Side-chain swaps in a minibinder against the phosphatase NudJ

The binder covers a surface of the bacterial phosphatase NudJ made mostly of loops and strands, where arginines and acidic residues lie among nonpolar side chains and exposed backbone. The 67-residue minibinder meets it with its second and third helices, the loop before helix 2 and its C-terminal tail.

Target sequence: MSDRSYPSRPILAVSTAVIRAGKMLVAQRANPPGRGLYSLPGGLVEVGETLGEAAARELMEEVGVRAEPIGLVGARDIIGRDGEDRVERHFVVVTYAARWLAGEGELTPEASDIRWVDLDEMAGLATTDGLADVARAAFALARSAPGAA

Starting binder: SEEDRLLAELKRQVDILVNGKFSDSEKDARFEEITEVYQKALPLADPEKRKYAVSVFQEAAKQMPVV

Folding the sequences together gives this model.
């Protein structure tokens, strides 16, 4: 809890947009913060891991899925401040698009629901901010990666 | 109706979150309350009220930059 608050440095995280047959895996957050929202599986990069290793670990731990990366979607900053203008939270999240290899998605203590959605289906879900833009970029990467098709 | 009361409560709490200035921990606490109301509203709402509930909950989501 407190090791992520008021950090001395930005904290690195990774998330993965897993694409399977024209749909993307989303998981409903089971715990605060953001409980109830659909988002990409992901989490913090541990010291000693590459981004790819962290992405694979989080996919298996959170939703029970294996996938191979096909491209970088991008990175985003998450910066929150307290009432005294101190930085309370600071994450940098790197997001990959990946082609599905195995696993249908499993409920875990971190994921209370699993969905495979296209953009129309996603519009009917309450999601973390910006998820649709990430999905569009991930689908575009999947279309341009012939081996991933 | 009970559905209308729940939707109005959802909107009220979301508006407080959206319009206020809160620390991340305060936002987390308020979002938990919002989620509790949202979950109660979903099984009771007709299809159009469910769409409204999702849209209101999505307004709150914009305040919650999460990993």
């Amino acid at each position: 809890m407190s090791d992520r608050s008021y950090p001395s440095r930005p904290i690195l995280a990774v998330s993965t947009a897993v694409i399977r047959a024209g749909k993307m895996l989303v998981a409903q957050r089971a715990n605060p913060p953001g409980r109830g929202l659909y988002s990409l599986p992901g989490g913090l990069v541990e010291v000693g891991e590459t981004l790819g290793e962290a992405a694979a670990r989080e996919l298996m731990e959170e939703v029970g899925v294996r996938a191979e990366p096909i491209g970088l979607v991008g990175a985003r900053d998450i910066i929150g401040r307290d009432g005294e203008d101190r930085v309370e939270r600071h994450f940098v999240v790197v997001t990959y698009a990946a082609r599905w290899l195995a696993g249908e998605g499993e409920l875990t203590p971190e994921a209370s629901d699993i969905r495979w959605v296209d953009l129309d289906e996603m519009a009917g879900l309450a999601t973390t901010d910006g998820l649709a833009d990430v999905a569009r970029a991930a689908f575009a990467l999947a279309r341009s990666a012939p081996g991933a098709a | 109706s009970e559905e209308d009361r729940l939707l109005a409560e959802l909107k009220r709490q979301v508006d407080i979150l959206v319009n206020g200035k809160f620390s991340d921990s305060e936002k987390d606490a308020r979002f938990e309350e919002i989620t509790e109301v949202y979950q109660k509203a979903l099984p009771l709402a007709d299809p159009e009220k469910r769409k409204y509930a999702v849209s209101v909950f999505q307004e709150a989501a914009k305040q919650m930059p999460v990993v």

Every structure and outcome here is a prediction, with no measured affinity behind it. Each variant is built on the running best, initially the starting binder, and its swaps carry forward only if it takes that place. Residues of NudJ are marked as the target's; all others belong to the binder.

1. E36R, in helix 2, is predicted to bind worse. The glutamate forms a salt bridge with target R35, whereas the arginine finds no steady partner. Bringing a positive charge near that target arginine is a likely source of the penalty.

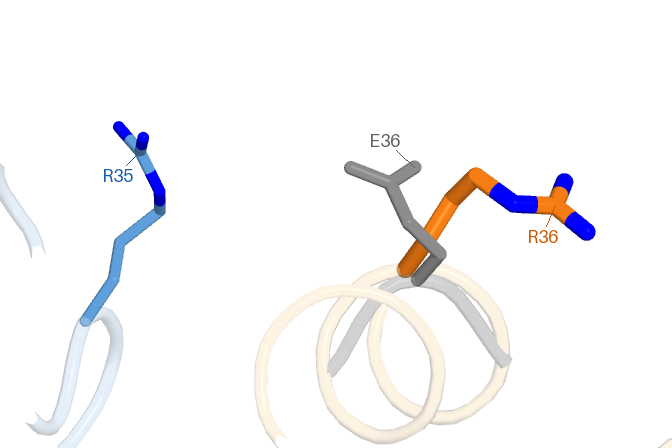
E36R beside target R35, with the old side chain gray, the new one orange and the target blue. The close-ups each come from a single predicted structure, whose polar contacts are dashed; a bond that most other predictions lack is treated as absent in the text.

2. F31M, also in helix 2, is computed to be neutral. The phenylalanine rests against target G34 and L37, and methionine keeps only the L37 contact. A flexible nonpolar chain seems an adequate substitute for the ring.

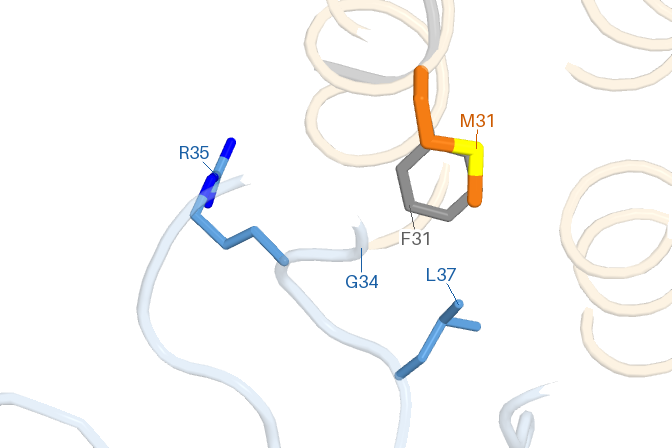
F31M with target G34, R35 and L37.

3. V54E in helix 3, with P65W, V66W and V67Y in the tail, is computed to be strongly unfavorable. The aromatics reach further, Y67 even hydrogen-bonding to target R4, but E54 has no steady contact and D24 loses its salt bridge to target R89. Either tail bulk or the new charge could be responsible.

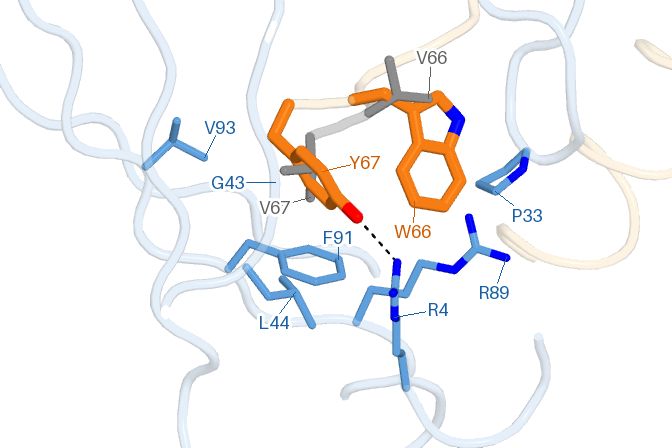
V67Y and V66W among target R4, P33, R89, F91 and V93.

4. Together, S25D, D28G, F31L and K62R leave predicted binding about the same. In helix 2, D25 trades hydrogen bonds with target E88 for a like-charge encounter, G28 gives up the salt bridge to target R89, and L31 only grazes target G34. Gains in helix 3, including R62 against target D129, may compensate.

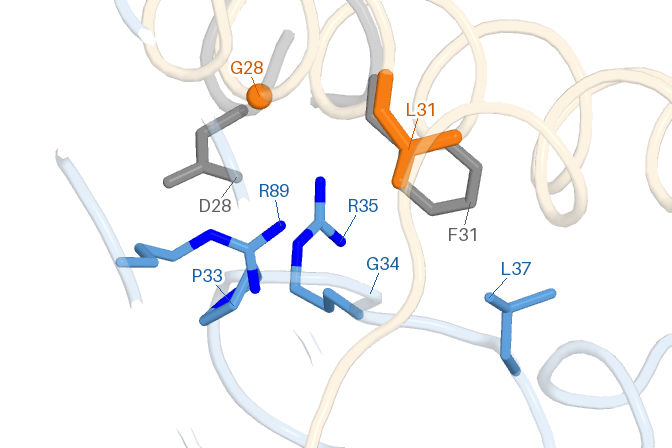
F31L and D28G near target G34, L37 and R89.

5. V67M, at the tip of the tail, is predicted to bind about as well. Methionine keeps target F91 and adds target A13, I78 and V93, but the backbone hydrogen bond to target R29 disappears. Wider nonpolar contact may balance looser anchoring.

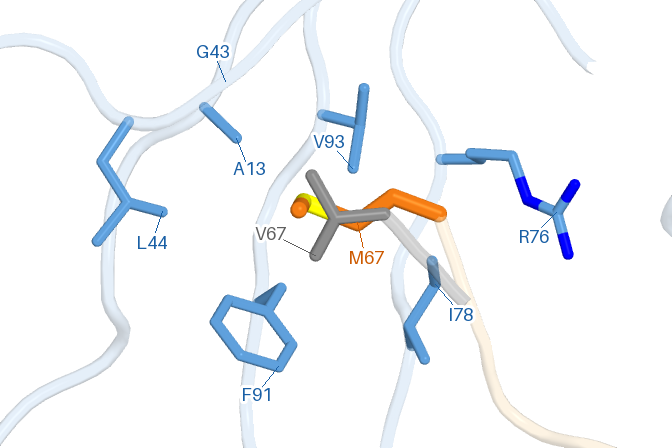
V67M with target A13, I78, F91 and V93.

6. The variant carrying S23K, D24T, E32Y and Q58L is predicted to bind far worse. Helix 2 loses its salt bridges from D24 and D28 to target R89 and from E32 to target R35. In helix 3, leucine cannot reproduce the hydrogen bond from Q58 to the backbone of target T127. These polar losses plausibly add up, though no swap can be singled out.

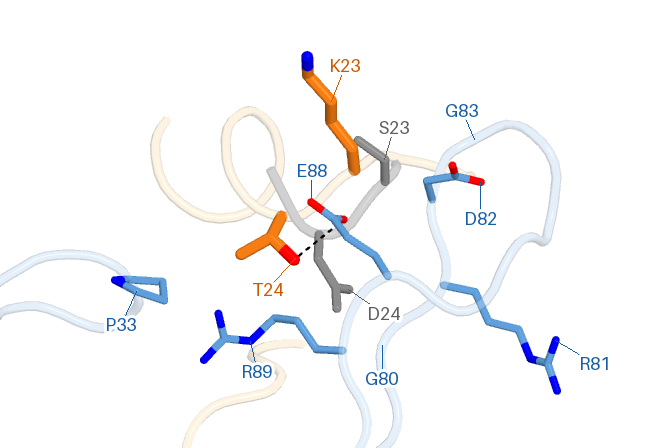
D24T and S23K near target D82, E88 and R89.

7. Q58Y alone is computed to be highly unfavorable. Glutamine lies against target A126 and bonds to the backbone of target T127; tyrosine bonds further along that loop, to target D129 and G130. The tail also loses contacts with target I78 and R76, suggesting that the ring disturbs the fit despite its new hydrogen bonds.

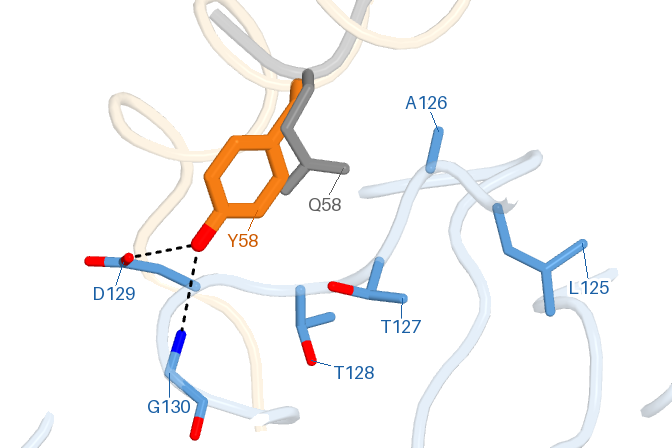
Q58Y along target A126, T127, D129 and G130.

8. T35W, in helix 2, makes little difference to predicted binding. Tryptophan lies across target R35 and G36, giving up threonine's hydrogen bond to the target R35 backbone, and neighboring E36 loses its salt bridge. The broad ring may roughly repay those losses.

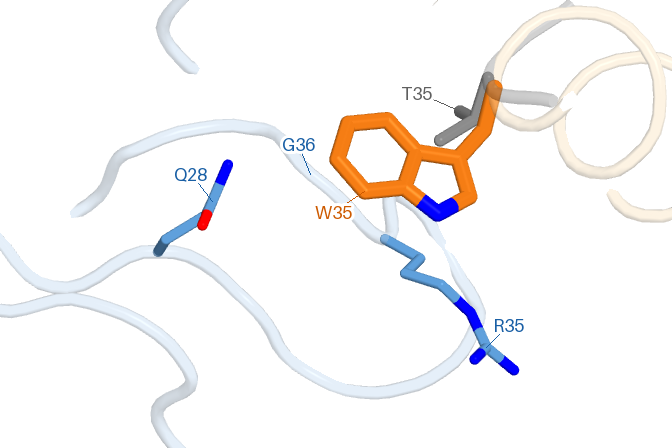
T35W with target Q28, R35 and G36.

9. T35S is predicted to bind better and becomes the running best. Serine keeps the hydrogen bond to the backbone of target R35 but sheds threonine's methyl group and its packing there. The smaller side chain may place its hydroxyl more comfortably, although no new contact explains the gain.

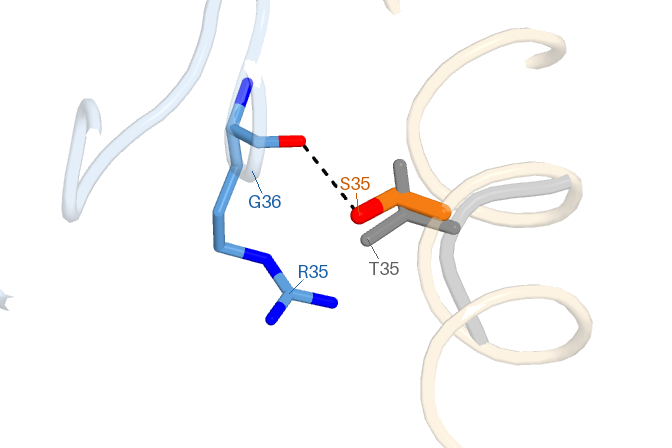
T35S beside target R35 and G36.

10. Combining D28E, F31Q, Q58N and V67Y is computed to be neutral. E28 touches target P33 instead of pairing with target R89, and Q31 merely brushes target L37. However, N58 keeps the bond to the target T127 backbone and adds one to target L125, while Y67 extends to target R4, A13, G43 and L44. Gains and losses may cancel.

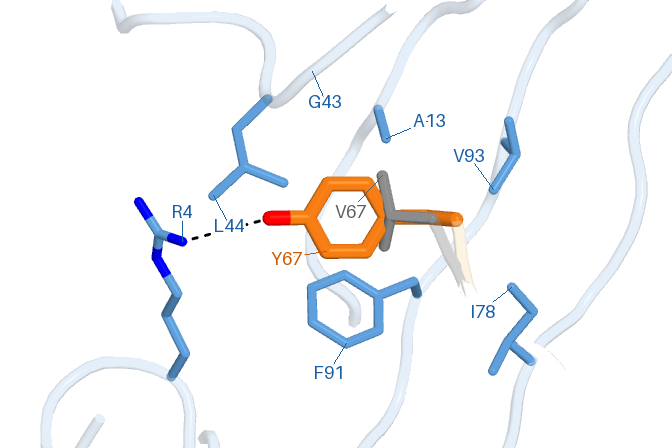
V67Y among target R4, A13, G43, L44 and F91.

11. With S23Y, in the loop before helix 2, the design is predicted to bind much as before. Either side chain sits against target D82. Nearby D24 and S25 lose their hydrogen bonds to target E88, with no evident net cost.

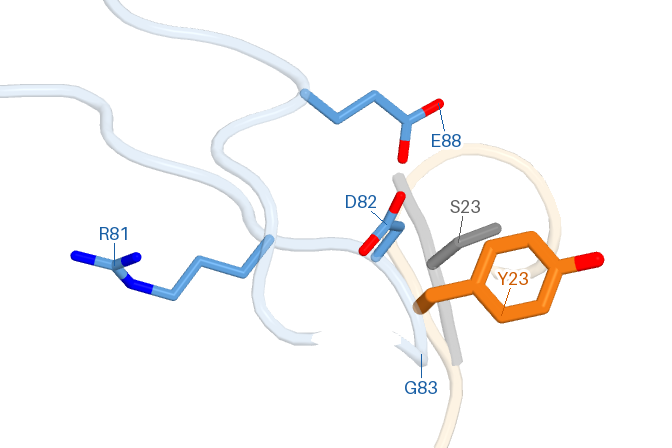
S23Y near target D82 and E88.

12. F31Y is computed to be very unfavorable. Tyrosine retains the packing against target G34 and L37 and adds a hydrogen bond to the target R35 backbone, so the contacts do not explain the result. One possibility is that fitting the hydroxyl in, and stripping its water, costs more than the bond returns.

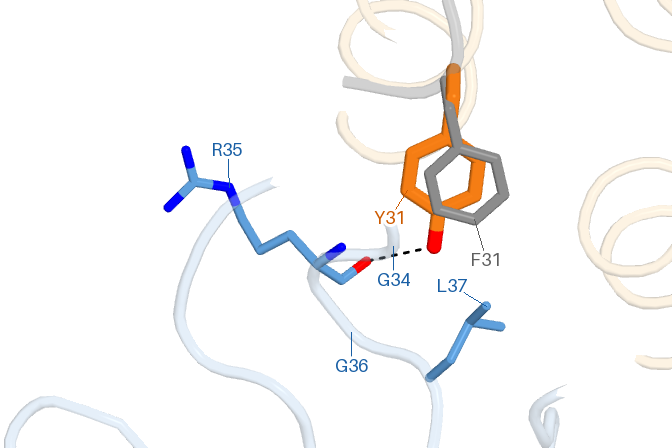
F31Y with target G34, R35 and L37.

13. E36L leaves predicted binding essentially unchanged. In the running best's model, the glutamate hardly reaches target R35, and leucine makes no lasting contact. Set beside E36R, this suggests that avoiding a positive charge here matters more than keeping a negative one.

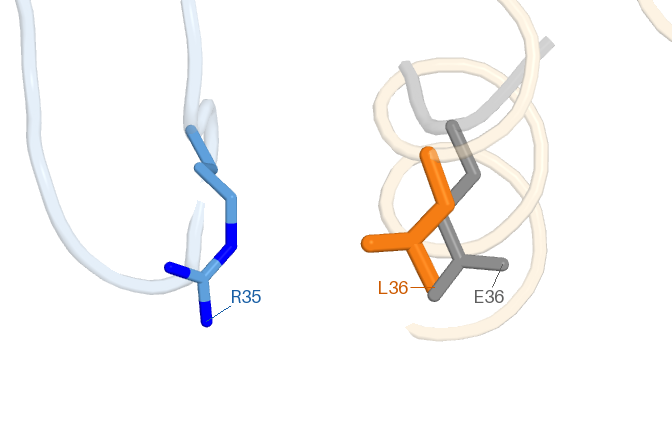
E36L beside target R35.

14. D24P, at the start of helix 2, is computed to be favorable and joins T35S in the running best. Aspartate pairs with target R89 but sits close to the like charge of target E88. Proline gives up the bridge and nestles against target G80, R81, E88 and R89. Relief of repulsion, broader packing and proline's suitability for a helix's first turn may all contribute.

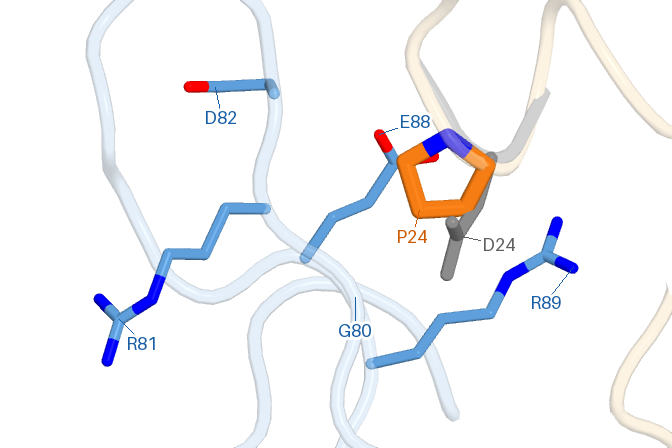
D24P with target G80, R81, E88 and R89.

15. E36D is predicted to bind neither better nor worse. In the current model the glutamate again forms a salt bridge with target R35, and the shorter aspartate preserves it, consistent with the small chemical change.

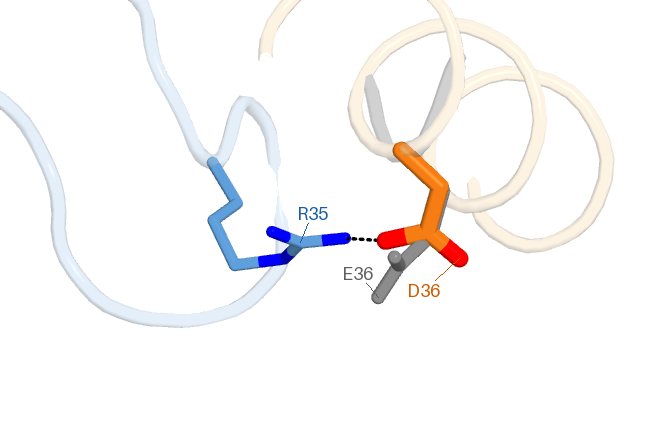
E36D next to target R35.

16. P24A, S25F, F31V and E32K, all in helix 2, are together computed to be strongly unfavorable. A24 lets go of target G80 and R81, F25 keeps only its backbone bond to target E88, and V31 no longer reaches target L37. K32 replaces a salt bridge to target R35 with a like charge. Any of these could contribute.

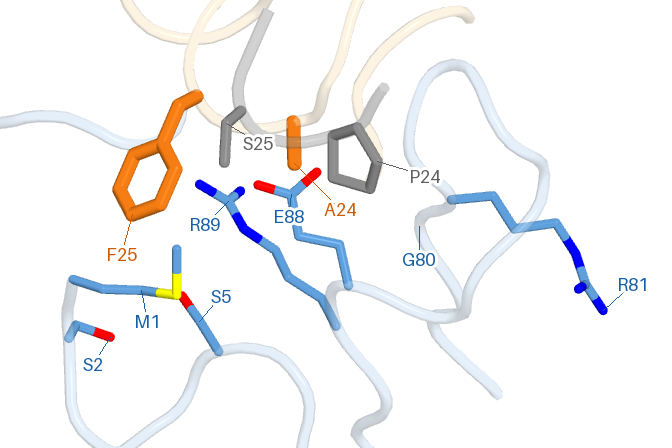
P24A and S25F near target G80, R81, E88 and R89.

17. P43A, further along helix 2, is computed to have no real effect. Neither proline nor alanine holds a contact with the target, so the interface has little to gain or lose directly.

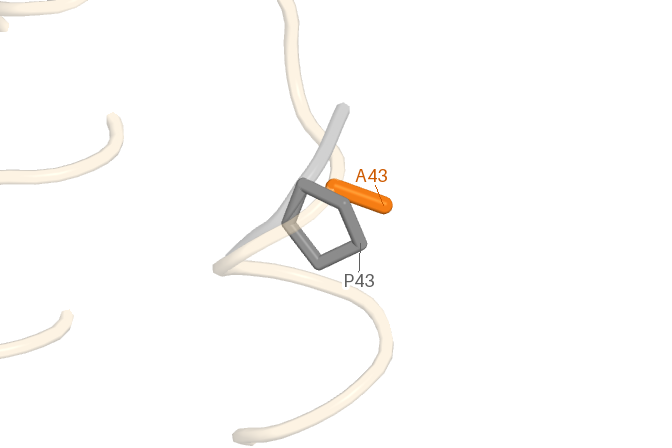
P43A, with no target residue close enough to draw.

18. E3V, E36D, Q39R and F57M together are predicted to bind better, and all enter the running best. V3, in helix 1, stays off the target, D36 loses the bridge to target R35, and R39 drops glutamine's faint contacts. In helix 3, M57 keeps target A126 but leaves target G36 and L37. Elsewhere, D28, E32 and Y38 gain packing against target P33, P32 and A126, respectively. The binder may therefore settle more snugly, but no single swap can take the credit.

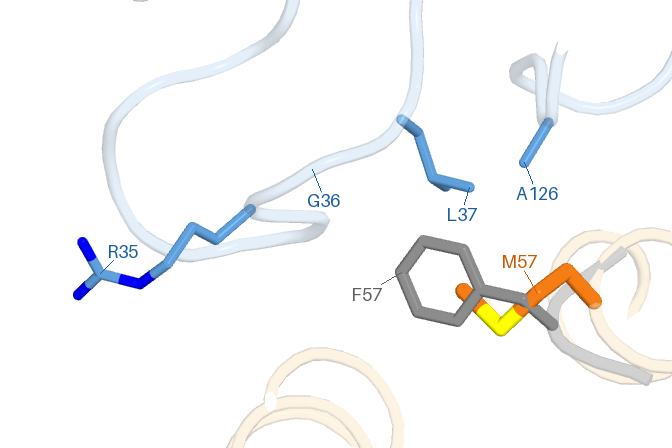
F57M with target G36, L37 and A126.

19. The set S25H, E32Y, Y38M and V54D is predicted to bind much worse. H25 keeps the hydrogen bonds to target E88, but Y32 cannot form the salt bridge to target R35. M38 loses target A126, and charged D54 only skims the patch where valine lay against target G124 and L125. Lost charge pairing and lost packing may both matter.

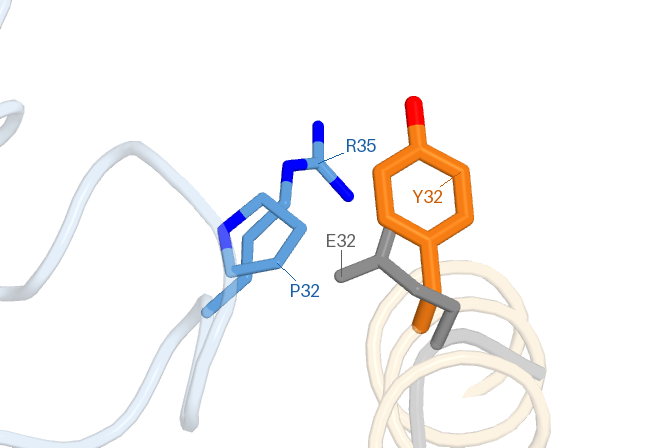
E32Y beside target P32 and R35.

The best design overall is variant 18, which carries E3V, D24P, T35S, E36D, Q39R and F57M. It is predicted to bind far better than the start, and its interface is modelled with confidence.

Final binder: SEVDRLLAELKRQVDILVNGKFSPSEKDARFEEISDVYRKALPLADPEKRKYAVSVMQEAAKQMPVV

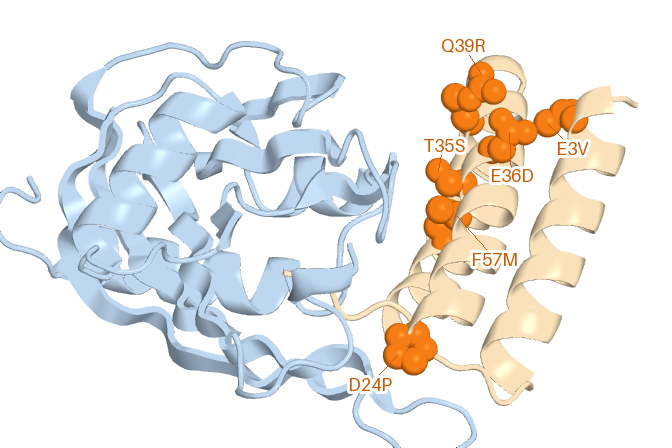
The whole final complex, with the target pale blue, the binder pale orange and side chains that differ from the start as orange spheres.

Along helix 2, the predictions favor proline at binder position 24, against target G80, R81, E88 and R89, and a small hydroxyl side chain at 35, bonded to the target R35 backbone. Phenylalanine or methionine suits position 31, over target L37. An acid at 32 appears worth keeping opposite target R35: every variant without it is predicted to bind far worse, though each carries other swaps.

In helix 3, the predictions favor an amide at 58 that reaches the target T127 backbone. The best design also covers target G124 to A126 with Y38, V54 and M57, while its nonpolar tail lies against target I78 and F91. Positions 23, 43 and 67 show some latitude.

The choices computed to be unfavorable on their own are arginine at 36 and tyrosine at 31 or 58. Acids at 54 and a wholly aromatic stretch at 65 to 67 also deserve caution, although they appear only in combined variants. On this surface, an extra hydrogen bond or a larger side chain does not by itself improve predicted binding.